Designing an antibody against ribosomal protein uS17

The target is uS17, a protein of the small ribosomal subunit, here from an unclassified Planctomycetota bacterium. The site is a patch of strands and loops, and the binder is an antibody Fv.

Target sequence: MEAKAQATETARNSRRSAQGTVTSAGMNKSIGVRVERVVKHPKYNKYIRRHSKFIVHDEENAANVGDIVDIAECRPLSKTKRWRLLSVVKTAVDDGGAL

Starting design: VH: EVQLVESGGGLVQPGGSLRLSCAASGFNIESYGIHWVRQAPGKGLEWVARIDAFFDDTRYADSVKGRFTISADTSKNTAYLQMNSLRAEDTAVYYCAKLIYGKPSGALAVWGQGTLVTVSS VL: DIQMTQSPSSLSASVGDRVTITCRASQDISDYGRNYLAWYQQKPGKAPKLLIYWASNLQSGVPSRFSGSGSGTDFTLTISSLQPEDFATYYCQQSYSEPYTFGQGTKVEIK

Co-folded model of the target and the binder:
């Protein structure tokens, strides 16, 4: 099992973006996205997987649980939504909602 | 296999309390909203409440607001409906249900078998 | 709240008949070209079963004789060739906004 770091630091005039997996989509125009990173653990001198959860605006309700998505920082849409959906990169193959 | 199983229904006097459980298997309730829908004898369907455990967000129908509390224990993959100050009009079969996509399509693809709550003296 | 009105409230039909049930929303329930309308079948003593979502999408495992159509405020469930097992009550449901609301139901009786 491998961890990927998907944080991007971009040059001036760019919004930060990330890629992750949709972990929740049960609310209107909002999705939960998990982004994994590989970081070095300061105590054990080992690489570990870290997860960040993002609350992401999905204006068209386009994403589903399990989808791989690109997200970007945006103007605050609410107290908790500072990210928006850019695109669905890969759709979930075996969607639990289908059965 | 995706399944929901309700339990906790029974006979209770007006003003009493009852807690319903909705045990989920085959999916993680944190990823999908869990809804409660009820059906009074011989009547149609009425949406009652929902919880989204990821967002820690709950919503209630006006008819139950202030009296019912929906919650979830993600470690047990189970949702609960705490019903207080019960009235005769709360008599119904209570279903829990799961969304088809885990997004606000609102289509409820998986339903439990239902549990009967009877409120009478 | 969005009211959902079904018609007819009941009907009787023979095996093989084409059956049509209508559902009208009190406001437009579409957003970005998607209609937030579902159809359910419920048999006595059983939980509802999802037939159609997003107005026209057939749920997995549902026979192809069931279809849905319509947009905006006016929607139709069609059973192209009624079977004995289709005796049930049918409900439409909007999910455009909470609280989700259901039509009053249409009872289909087979002779």
């Amino acid at each position: 099992m491998e961890a990927k770091a998907q944080a991007t630091e971009t040059a001036r005039n760019s919004r930060r973006s990330a890629q992750g997996t949709v972990t929740s989509a049960g609310m209107n125009k909002s999705i939960g996205v998990r982004v994994e990173r590989v970081v070095k653990h300061p105590k054990y001198n080992k690489y570990i997987r870290r997860h960040s959860k993002f609350i992401v605006h999905d204006e068209e309700n386009a994403a589903n649980v399990g989808d791989i998505v690109d997200i970007a920082e945006c103007r605050p849409l609410s107290k908790t939504k500072r990210w928006r959906l850019l695109s669905v990169v890969k759709t979930a193959v075996d969607d639990g909602g289908a059965l | 296999e995706v399944q929901l199983v309700e339990s906790g229904g029974g006979l209770v006097q007006p003003g009493g309390s009852l807690r319903l459980s909705c045990a989920a298997s085959g999916f993680n309730i944190e990823s999908y909203g869990i809804h409660w829908v009820r059906q009074a004898p011989g009547k149609g369907l009425e949406w009652v409440a929902r919880i989204d455990a990821f967002f820690d967000d709950t919503r209630y129908a006006d008819s139950v607001k202030g009296r019912f509390t929906i919650s979830a224990d993600t470690s047990k993959n189970t949702a609960y409906l705490q019903m207080n100050s019960l009235r005769a009009e709360d008599t119904a079969v209570y279903y829990c249900a799961k969304l088809i996509y885990g997004k606000p399509s609102g289509a409820l693809a998986v339903w439990g078998q239902g549990t009967l709550v009877t409120v009478s003296s | 709240d969005i009211q959902m009105t079904q018609s007819p409230s009941s009907l009787s039909a023979s095996v093989g008949d084409r059956v049509t049930i209508t559902c009208r929303a009190s406001q437009d329930i579409s957003d970005y070209g998607r209609n937030y309308l579902a159809w359910y079948q419920q048999k006595p003593g059983k939980a509802p079963k999802l037939l159609i979502y997003w107005a026209s999408n057939l749920q997995s495992g549902v026979p192809s004789r069931f279809s849905g159509s319509g947009s905006g405020t006016d929607f139709t469930l069609t059973i192209s060739s009624l079977q004995p097992e289709d005796f049930a009550t049918y409900y439409c449901q909007q999910s455009y906004s909470e609280p989700y609301t259901f039509g009053q139901g249409t009872k289909v009786e087979i002779k």

Numbering is sequential along each chain, and antibody residues are marked heavy or light. The site includes target T23 to V33 and K53 to I55, the loop from D58 to V65, and the tail ending at L99. All structures and outcomes here are computed, so a change in binding is a prediction and never a measurement. Each trial starts from the running best and is compared with it.

Trial 1. What does heavy G106F do? This CDR-H3 glycine has no lasting contact with the target.

Prediction: The variant ranks better and becomes the running best. The phenylalanine lies against target G26, M27, N28 and N61, probably filling space that glycine leaves empty.

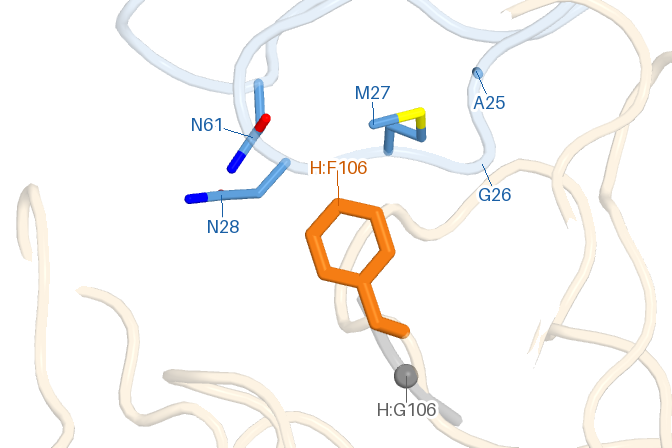
Heavy G106F near target G26, M27, N28 and N61, with the old side chain gray, the new one orange and target residues blue. In every panel, a dashed line is a polar contact in that particular model; a bond that most other predictions lack is treated as absent in the text.

Trial 2. How does heavy G102N + K103E + P104R fare? In CDR-H3, the backbone of heavy G102 hydrogen bonds to target N64, heavy K103 grazes that residue, and heavy P104 rests on target N61.

Prediction: The set is expected to enhance affinity and is carried forward. Heavy N102 contacts target N64, and heavy E103 takes over the backbone bond. Heavy R104 forms a salt bridge with target D58 and hydrogen bonds to N61 and the backbone of A25, M27, S30 and A63. Arginine's branched, positive tip suits a cluster of carbonyl oxygens beside an acid, though this trial cannot separate the replacements.

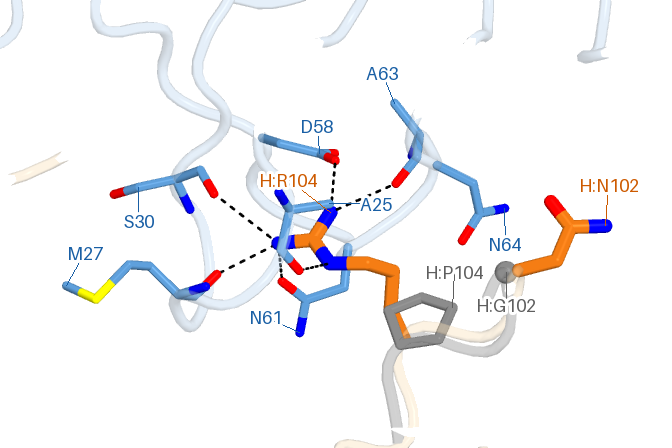
Heavy P104R and G102N with target A25, M27, S30, D58, N61, A63 and N64.

Trial 3. What comes of heavy Y32D + L99N + E103Q? Heavy Y32 in CDR-H1 leans on target V65, heavy L99 in CDR-H3 meets target G26, and heavy E103 bonds to target N64 through its backbone.

Prediction: Predicted affinity falls, and the set is dropped. Heavy Q103 keeps the backbone bond, but heavy D32 and N99 only brush target G26, and heavy S31 loses its bond to target T23. Smaller polar side chains may be poor substitutes for this nonpolar packing.

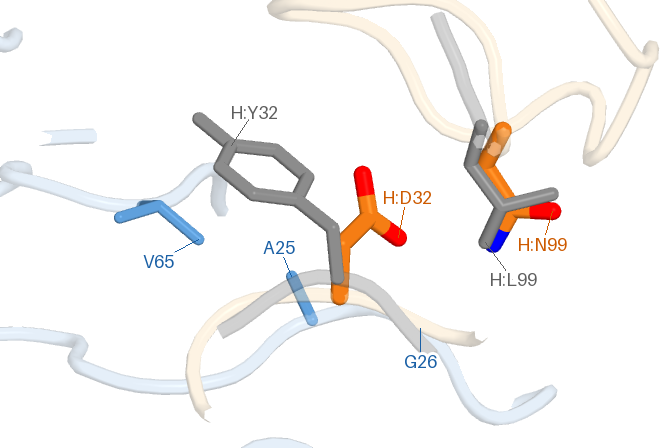
Heavy Y32D and L99N near target A25, G26 and V65.

Trial 4. Where does heavy Y32I + Y101A + R104Y lead? Heavy Y32 touches target V65, heavy Y101 covers target A98 and L99, and heavy R104 holds the polar network around target D58.

Prediction: The variant ranks far worse and is discarded. It has no reliable modelled position, so its contacts cannot be read. Losing the arginine is a plausible cause, but two tyrosines go with it.

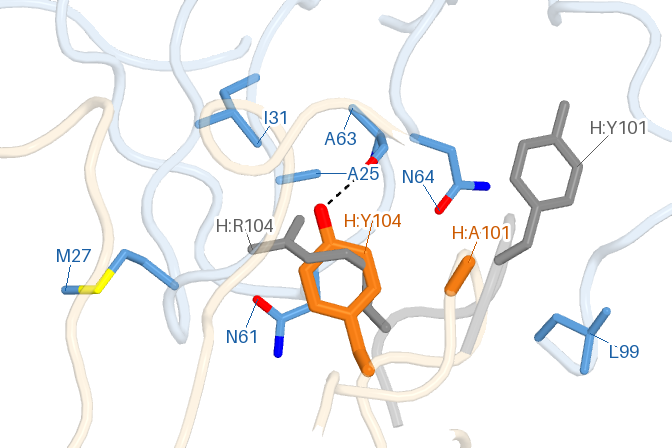
Heavy R104Y and Y101A with target A25, M27, N61, A63, N64 and L99.

Trial 5. What about heavy S31D + L99D + R104S? Heavy S31 in CDR-H1 bonds to the backbone of target T23 and A25 and touches V65. Heavy L99 meets target G26, and heavy R104 pairs with target D58.

Prediction: These replacements are predicted to destabilize the complex greatly and are not kept. Again the arrangement is too uncertain to interpret. Removing a positive charge and adding two negative ones may suit this partly acidic site badly.

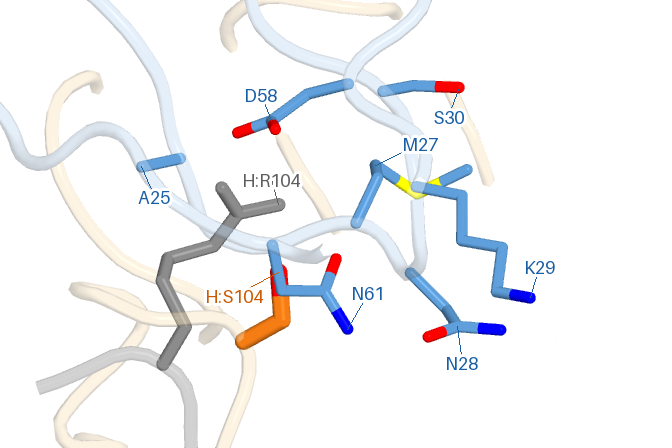
Heavy R104S, with the variant laid onto the earlier design's pose, near target A25, M27, S30, D58 and N61.

Trial 6. How does heavy N102G + R104S + F106A compare? Heavy N102 touches target N64, heavy R104 ties the backbone around target A25 to D58, and heavy F106 covers target G26 to N28 and N61.

Prediction: It is far inferior by the score, so the running best stands. Heavy G102 makes only glancing contact, heavy S104 merely rests on target N61, and heavy A106 has no stable partner. The shortened side chains probably leave the core of the interface hollow.

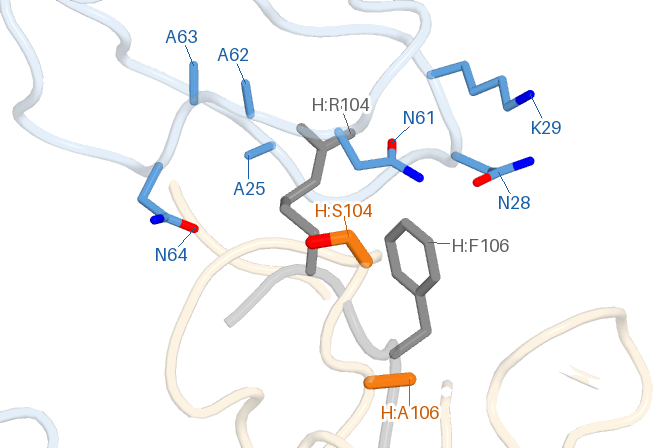
Heavy R104S and F106A near target A25, N28, N61, A63 and N64.

Trial 7. What does heavy F54W change? This CDR-H2 ring sits on the strands, against target S24, G32 and K53.

Prediction: The ranking is about level, and the replacement is not adopted. Tryptophan keeps those contacts, reaches target I55 and hydrogen bonds to T23. Meanwhile heavy E30 loses a salt bridge with target K53, which may cancel the gain.

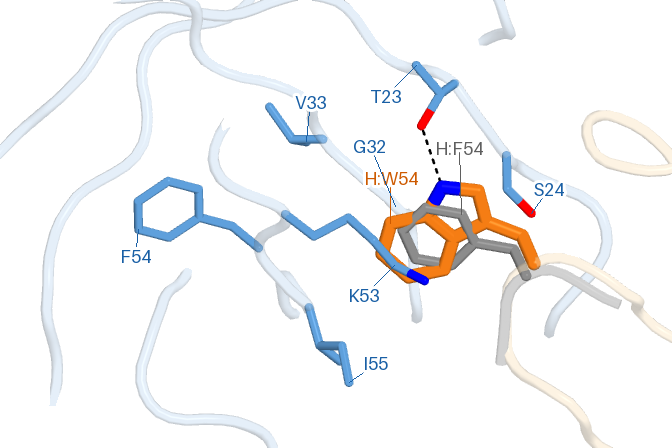
Heavy F54W against target T23, S24, G32, K53 and I55.

Trial 8. And heavy F54W + I100R + Y101S? Heavy F54 lies on target S24, G32 and K53. In CDR-H3, heavy I100 skims target L99, while heavy Y101 covers target A98 and L99.

Prediction: Predicted affinity rises, and all three replacements join the running best. Heavy W54 makes the same trade as before. Heavy R100 settles against target L99, heavy S101 hydrogen bonds to the backbone of target G97 and L99, and heavy N102 gains a backbone bond to target N64. Since the tryptophan alone is neutral, the benefit probably involves the closer hold on the tail.

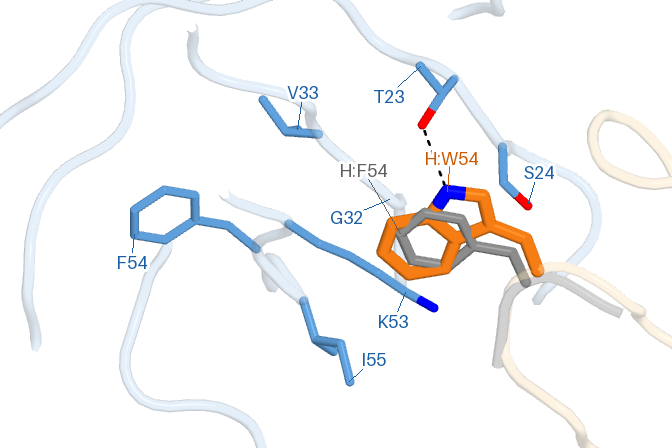
Heavy F54W with target T23, S24, G32, K53 and I55.

Trial 9. What follows from heavy D52A + light Y32N + light Y100W? Heavy D52 in CDR-H2 touches target M27. Light Y32 in CDR-L1 bonds to target E59 and lies along E59 and E60, while light Y100 in CDR-L3 has no regular partner.

Prediction: Expected affinity is much the same, and nothing is kept. Heavy A52 still touches target M27, light N32 bonds to the backbone of target E59, and light W100 remains unengaged. Small shifts elsewhere may offset one another.

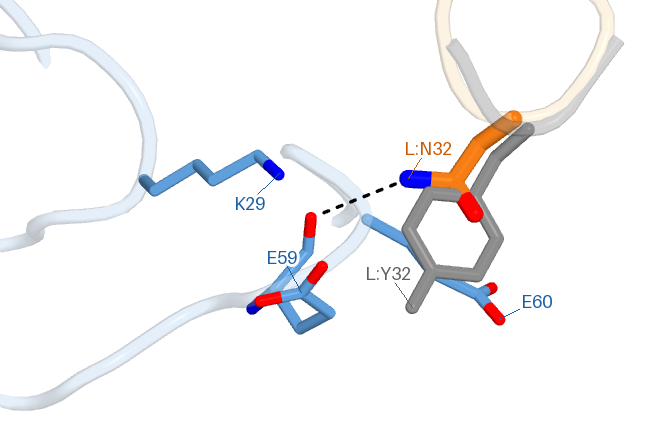
Light Y32N near target K29, E59 and E60.

Trial 10. What does light Y32N do alone? The tyrosine hydrogen bonds to target E59 and rests on E59 and E60.

Prediction: It ranks about the same, leaving tyrosine in place. Asparagine bonds to the backbone of target E59 and still touches E60, so the ring appears dispensable here.

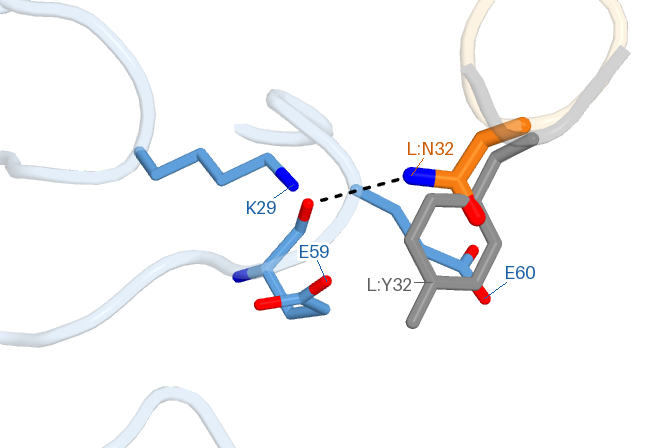
Light Y32N beside target E59 and E60, with K29 also drawn.

Trial 11. How does heavy D52A + light Y32N + light N57S turn out? Heavy D52 meets target M27, light Y32 engages target E59 and E60, and light N57 in CDR-L2 has no persistent contact.

Prediction: The score hardly moves, and the running best stays. Heavy A52 and light N32 behave as in trial 9, and light S57 finds no partner. Contact with the methionine apparently does not need the aspartate's charge.

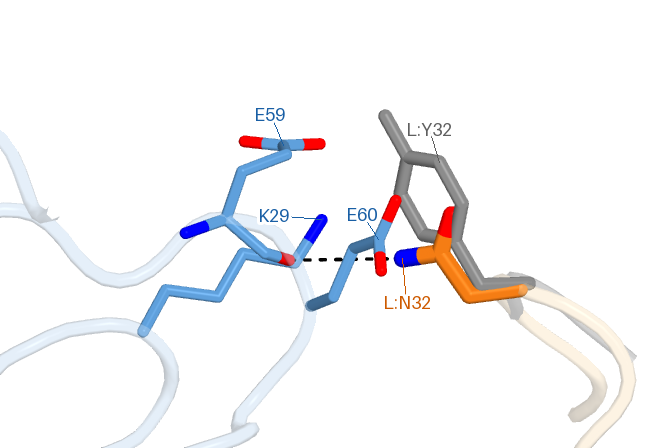
Light Y32N with target K29, E59 and E60.

Trial 12. What is the effect of heavy F55Y + L99S + F106Y? Heavy F55 in CDR-H2 nestles among target M27, S30, I31 and I55. Heavy L99 meets target G26, and heavy F106 covers target G26 to N28 and N61.

Prediction: The set is expected to reduce affinity and is left behind. Heavy Y55 retains only target I55, and heavy S99 leaves target G26. Heavy Y106 bonds to the backbone of target A25 and M27 but no longer packs against M27 or N61. The new hydrogen bonds may not repay the lost packing.

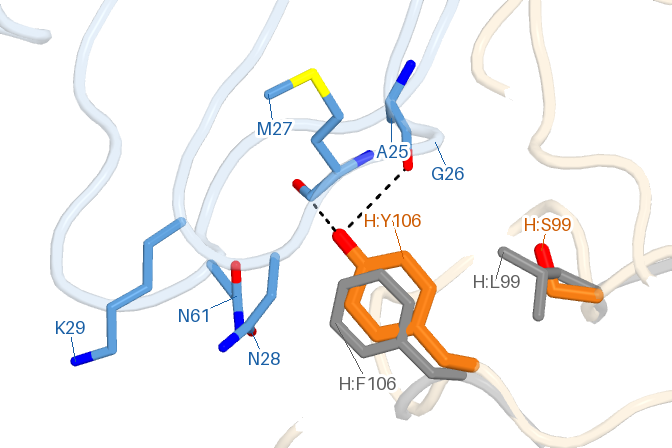
Heavy F106Y and L99S near target A25, G26, M27, N28 and N61.

Trial 13. What happens with heavy S31R + L99F + R100N? Heavy S31 bonds to target T23 and A25 and touches V65, heavy L99 meets target G26, and heavy R100 lies against target L99.

Prediction: The variant is inferior by the score and is set aside. Heavy F99 still reaches target G26, but heavy R31 keeps only target V65. Heavy N100 loses the tail, as does the backbone bond from heavy S101 to target L99. A looser hold on either the strand or the tail could be responsible.

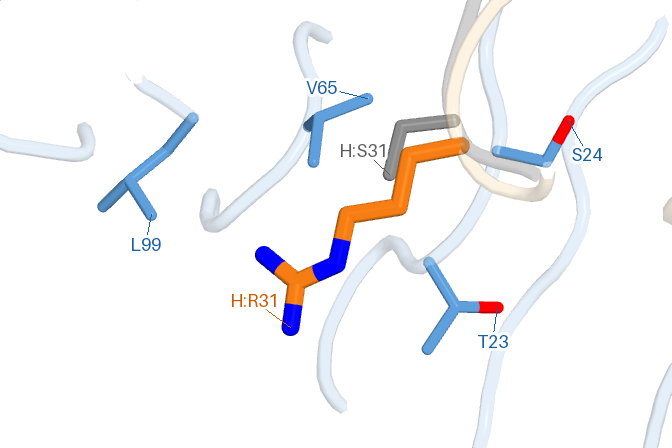
Heavy S31R near target T23, S24, V65 and L99.

Trial 14. How does light N57S fare alone? The asparagine makes no sustained contact with the target.

Prediction: Predicted affinity is essentially unchanged, and asparagine stays. Serine makes no lasting contact either, as fits a position outside the interface.

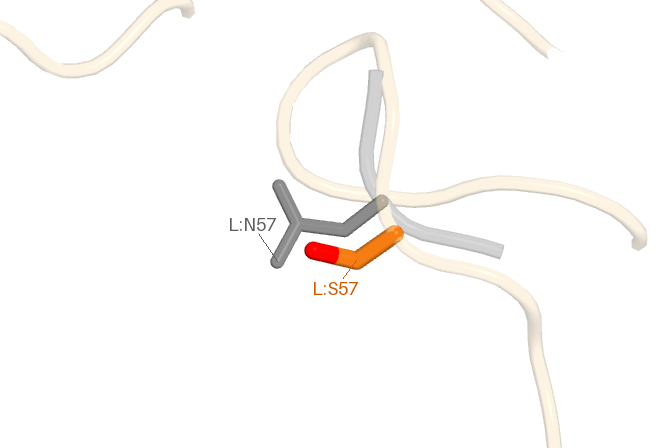
Light N57S, with no target residue close enough to be drawn.

Trial 15. What about heavy E30D + R50H + D52N? Heavy E30 in CDR-H1 bonds through its backbone to target S24. In CDR-H2, heavy R50 grazes target M27 and heavy D52 rests on it.

Prediction: The two designs rank about equally, so the running best remains. Heavy D30 keeps the backbone bond, heavy H50 stays marginal, and heavy N52 holds target M27 while adding a hydrogen bond to S24. That extra bond brings no evident benefit.

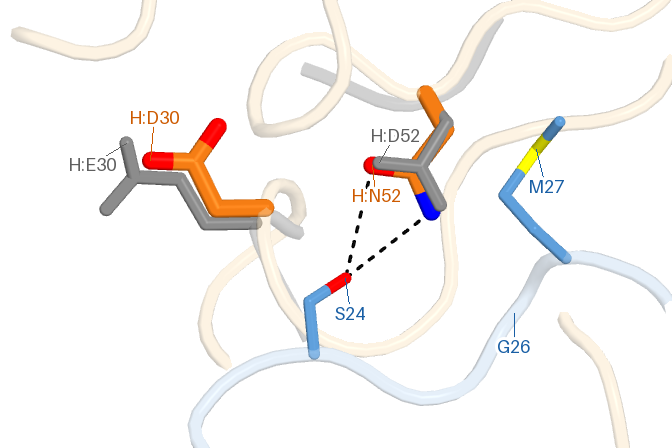
Heavy D52N and E30D near target S24, G26 and M27.

Trial 16. What does heavy R104S do by itself? The arginine pairs with target D58 and bonds to N61 and the backbone of A25, M27, S30 and A63.

Prediction: It is predicted to destabilize the complex, and arginine is retained. Serine only touches target N61, presumably too short to span the pocket, and new contacts at the tail do not compensate. This isolates the arginine's value. The larger drops in trials 5 and 6 may also reflect their other replacements or their earlier parent design.

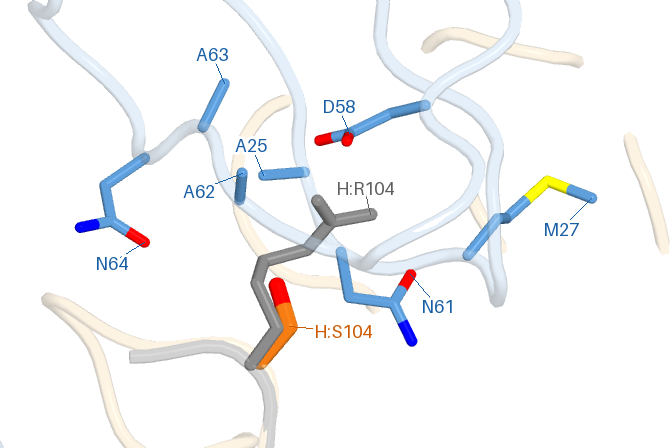
Heavy R104S with target A25, M27, D58, N61 and A63.

Trial 17. Where does heavy S31I + heavy F55D + light Y32F land? Heavy S31 bonds to target T23 and A25, heavy F55 fits among target M27, S30, I31 and I55, and light Y32 bonds to target E59.

Prediction: It ranks worse and is not taken forward. Heavy I31 and light F32 keep their packing but lose their hydrogen bonds, while heavy D55 touches only target I55. A charge on this largely nonpolar patch is probably costly, though the blame cannot be divided.

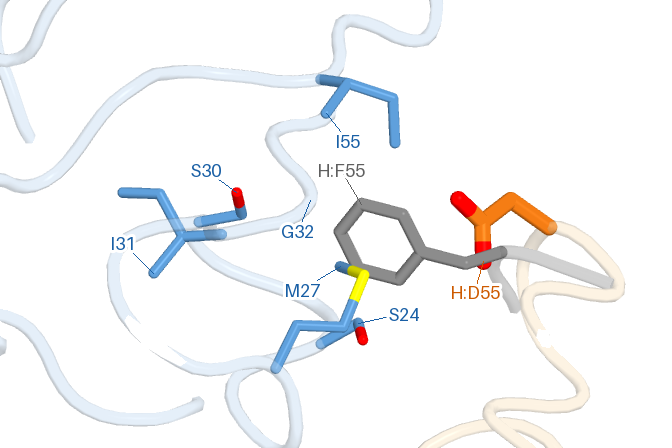
Heavy F55D near target M27, S30, I31 and I55.

Trial 18. What results from heavy S31H + D57N + F106I? Heavy S31 engages target T23, A25 and V65, and heavy D57 in CDR-H2 touches target M27. Heavy F106 covers target G26 to N28 and N61.

Prediction: Predicted affinity falls sharply, and the set is rejected. Heavy H31 and N57 preserve their contacts, but heavy I106 reaches only target N28, and heavy W54 loses its bond to target T23 and its contact with I55. The missing flat ring is the likeliest cause, although it is not isolated here.

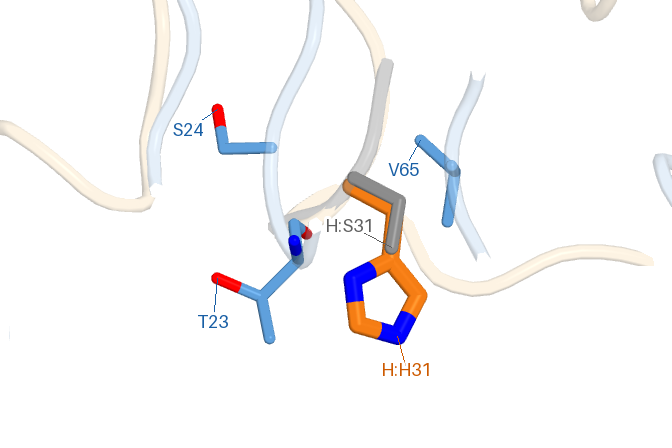
Heavy S31H near target T23, S24 and V65.

The overall best is the design from trial 8, carrying heavy F54W + I100R + Y101S + G102N + K103E + P104R + G106F with an unchanged light chain. It ranks far better than the start, and its interface is modelled with confidence.

Final design: VH: EVQLVESGGGLVQPGGSLRLSCAASGFNIESYGIHWVRQAPGKGLEWVARIDAWFDDTRYADSVKGRFTISADTSKNTAYLQMNSLRAEDTAVYYCAKLRSNERSFALAVWGQGTLVTVSS VL: DIQMTQSPSSLSASVGDRVTITCRASQDISDYGRNYLAWYQQKPGKAPKLLIYWASNLQSGVPSRFSGSGSGTDFTLTISSLQPEDFATYYCQQSYSEPYTFGQGTKVEIK

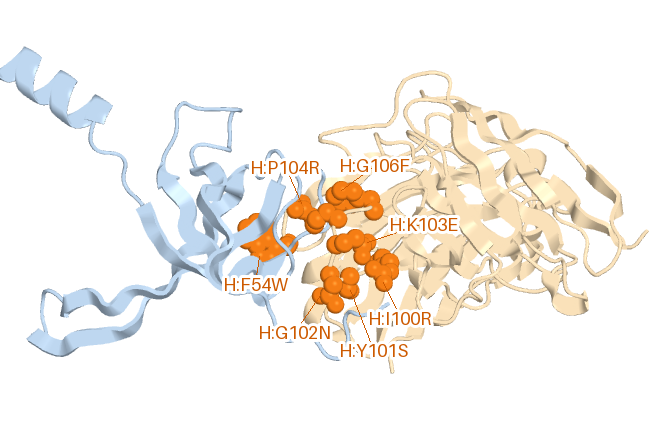
The whole final complex, with the target pale blue, the binder pale orange and side chains that differ from the start as orange spheres.

The predictions favor an interface centred on CDR-H3, with arginine at heavy 104 reaching target D58 and the surrounding backbone, and phenylalanine at heavy 106 covering target G26 to N28 and N61. Both have support from single replacements. Grouped trials also favor heavy R100 and S101 along the target's tail, phenylalanine at heavy 55 beside target M27 and I55, tyrosine at heavy 32 against target V65, and leucine at heavy 99 against target G26. Serine at heavy 31 suits the backbone of target T23 and A25, while heavy 102 and 103 hold target N64 through their own backbone.

Heavy 54 accepts either phenylalanine or tryptophan, and the replacements tried at heavy 30, 50 and 52 and light 57 and 100 make little predicted difference, as does asparagine at light 32. The changes to avoid, by these predictions, are shrinking heavy 104 or 106 and trading the nonpolar packing at heavy 32, 55 or 99 for small polar or acidic side chains.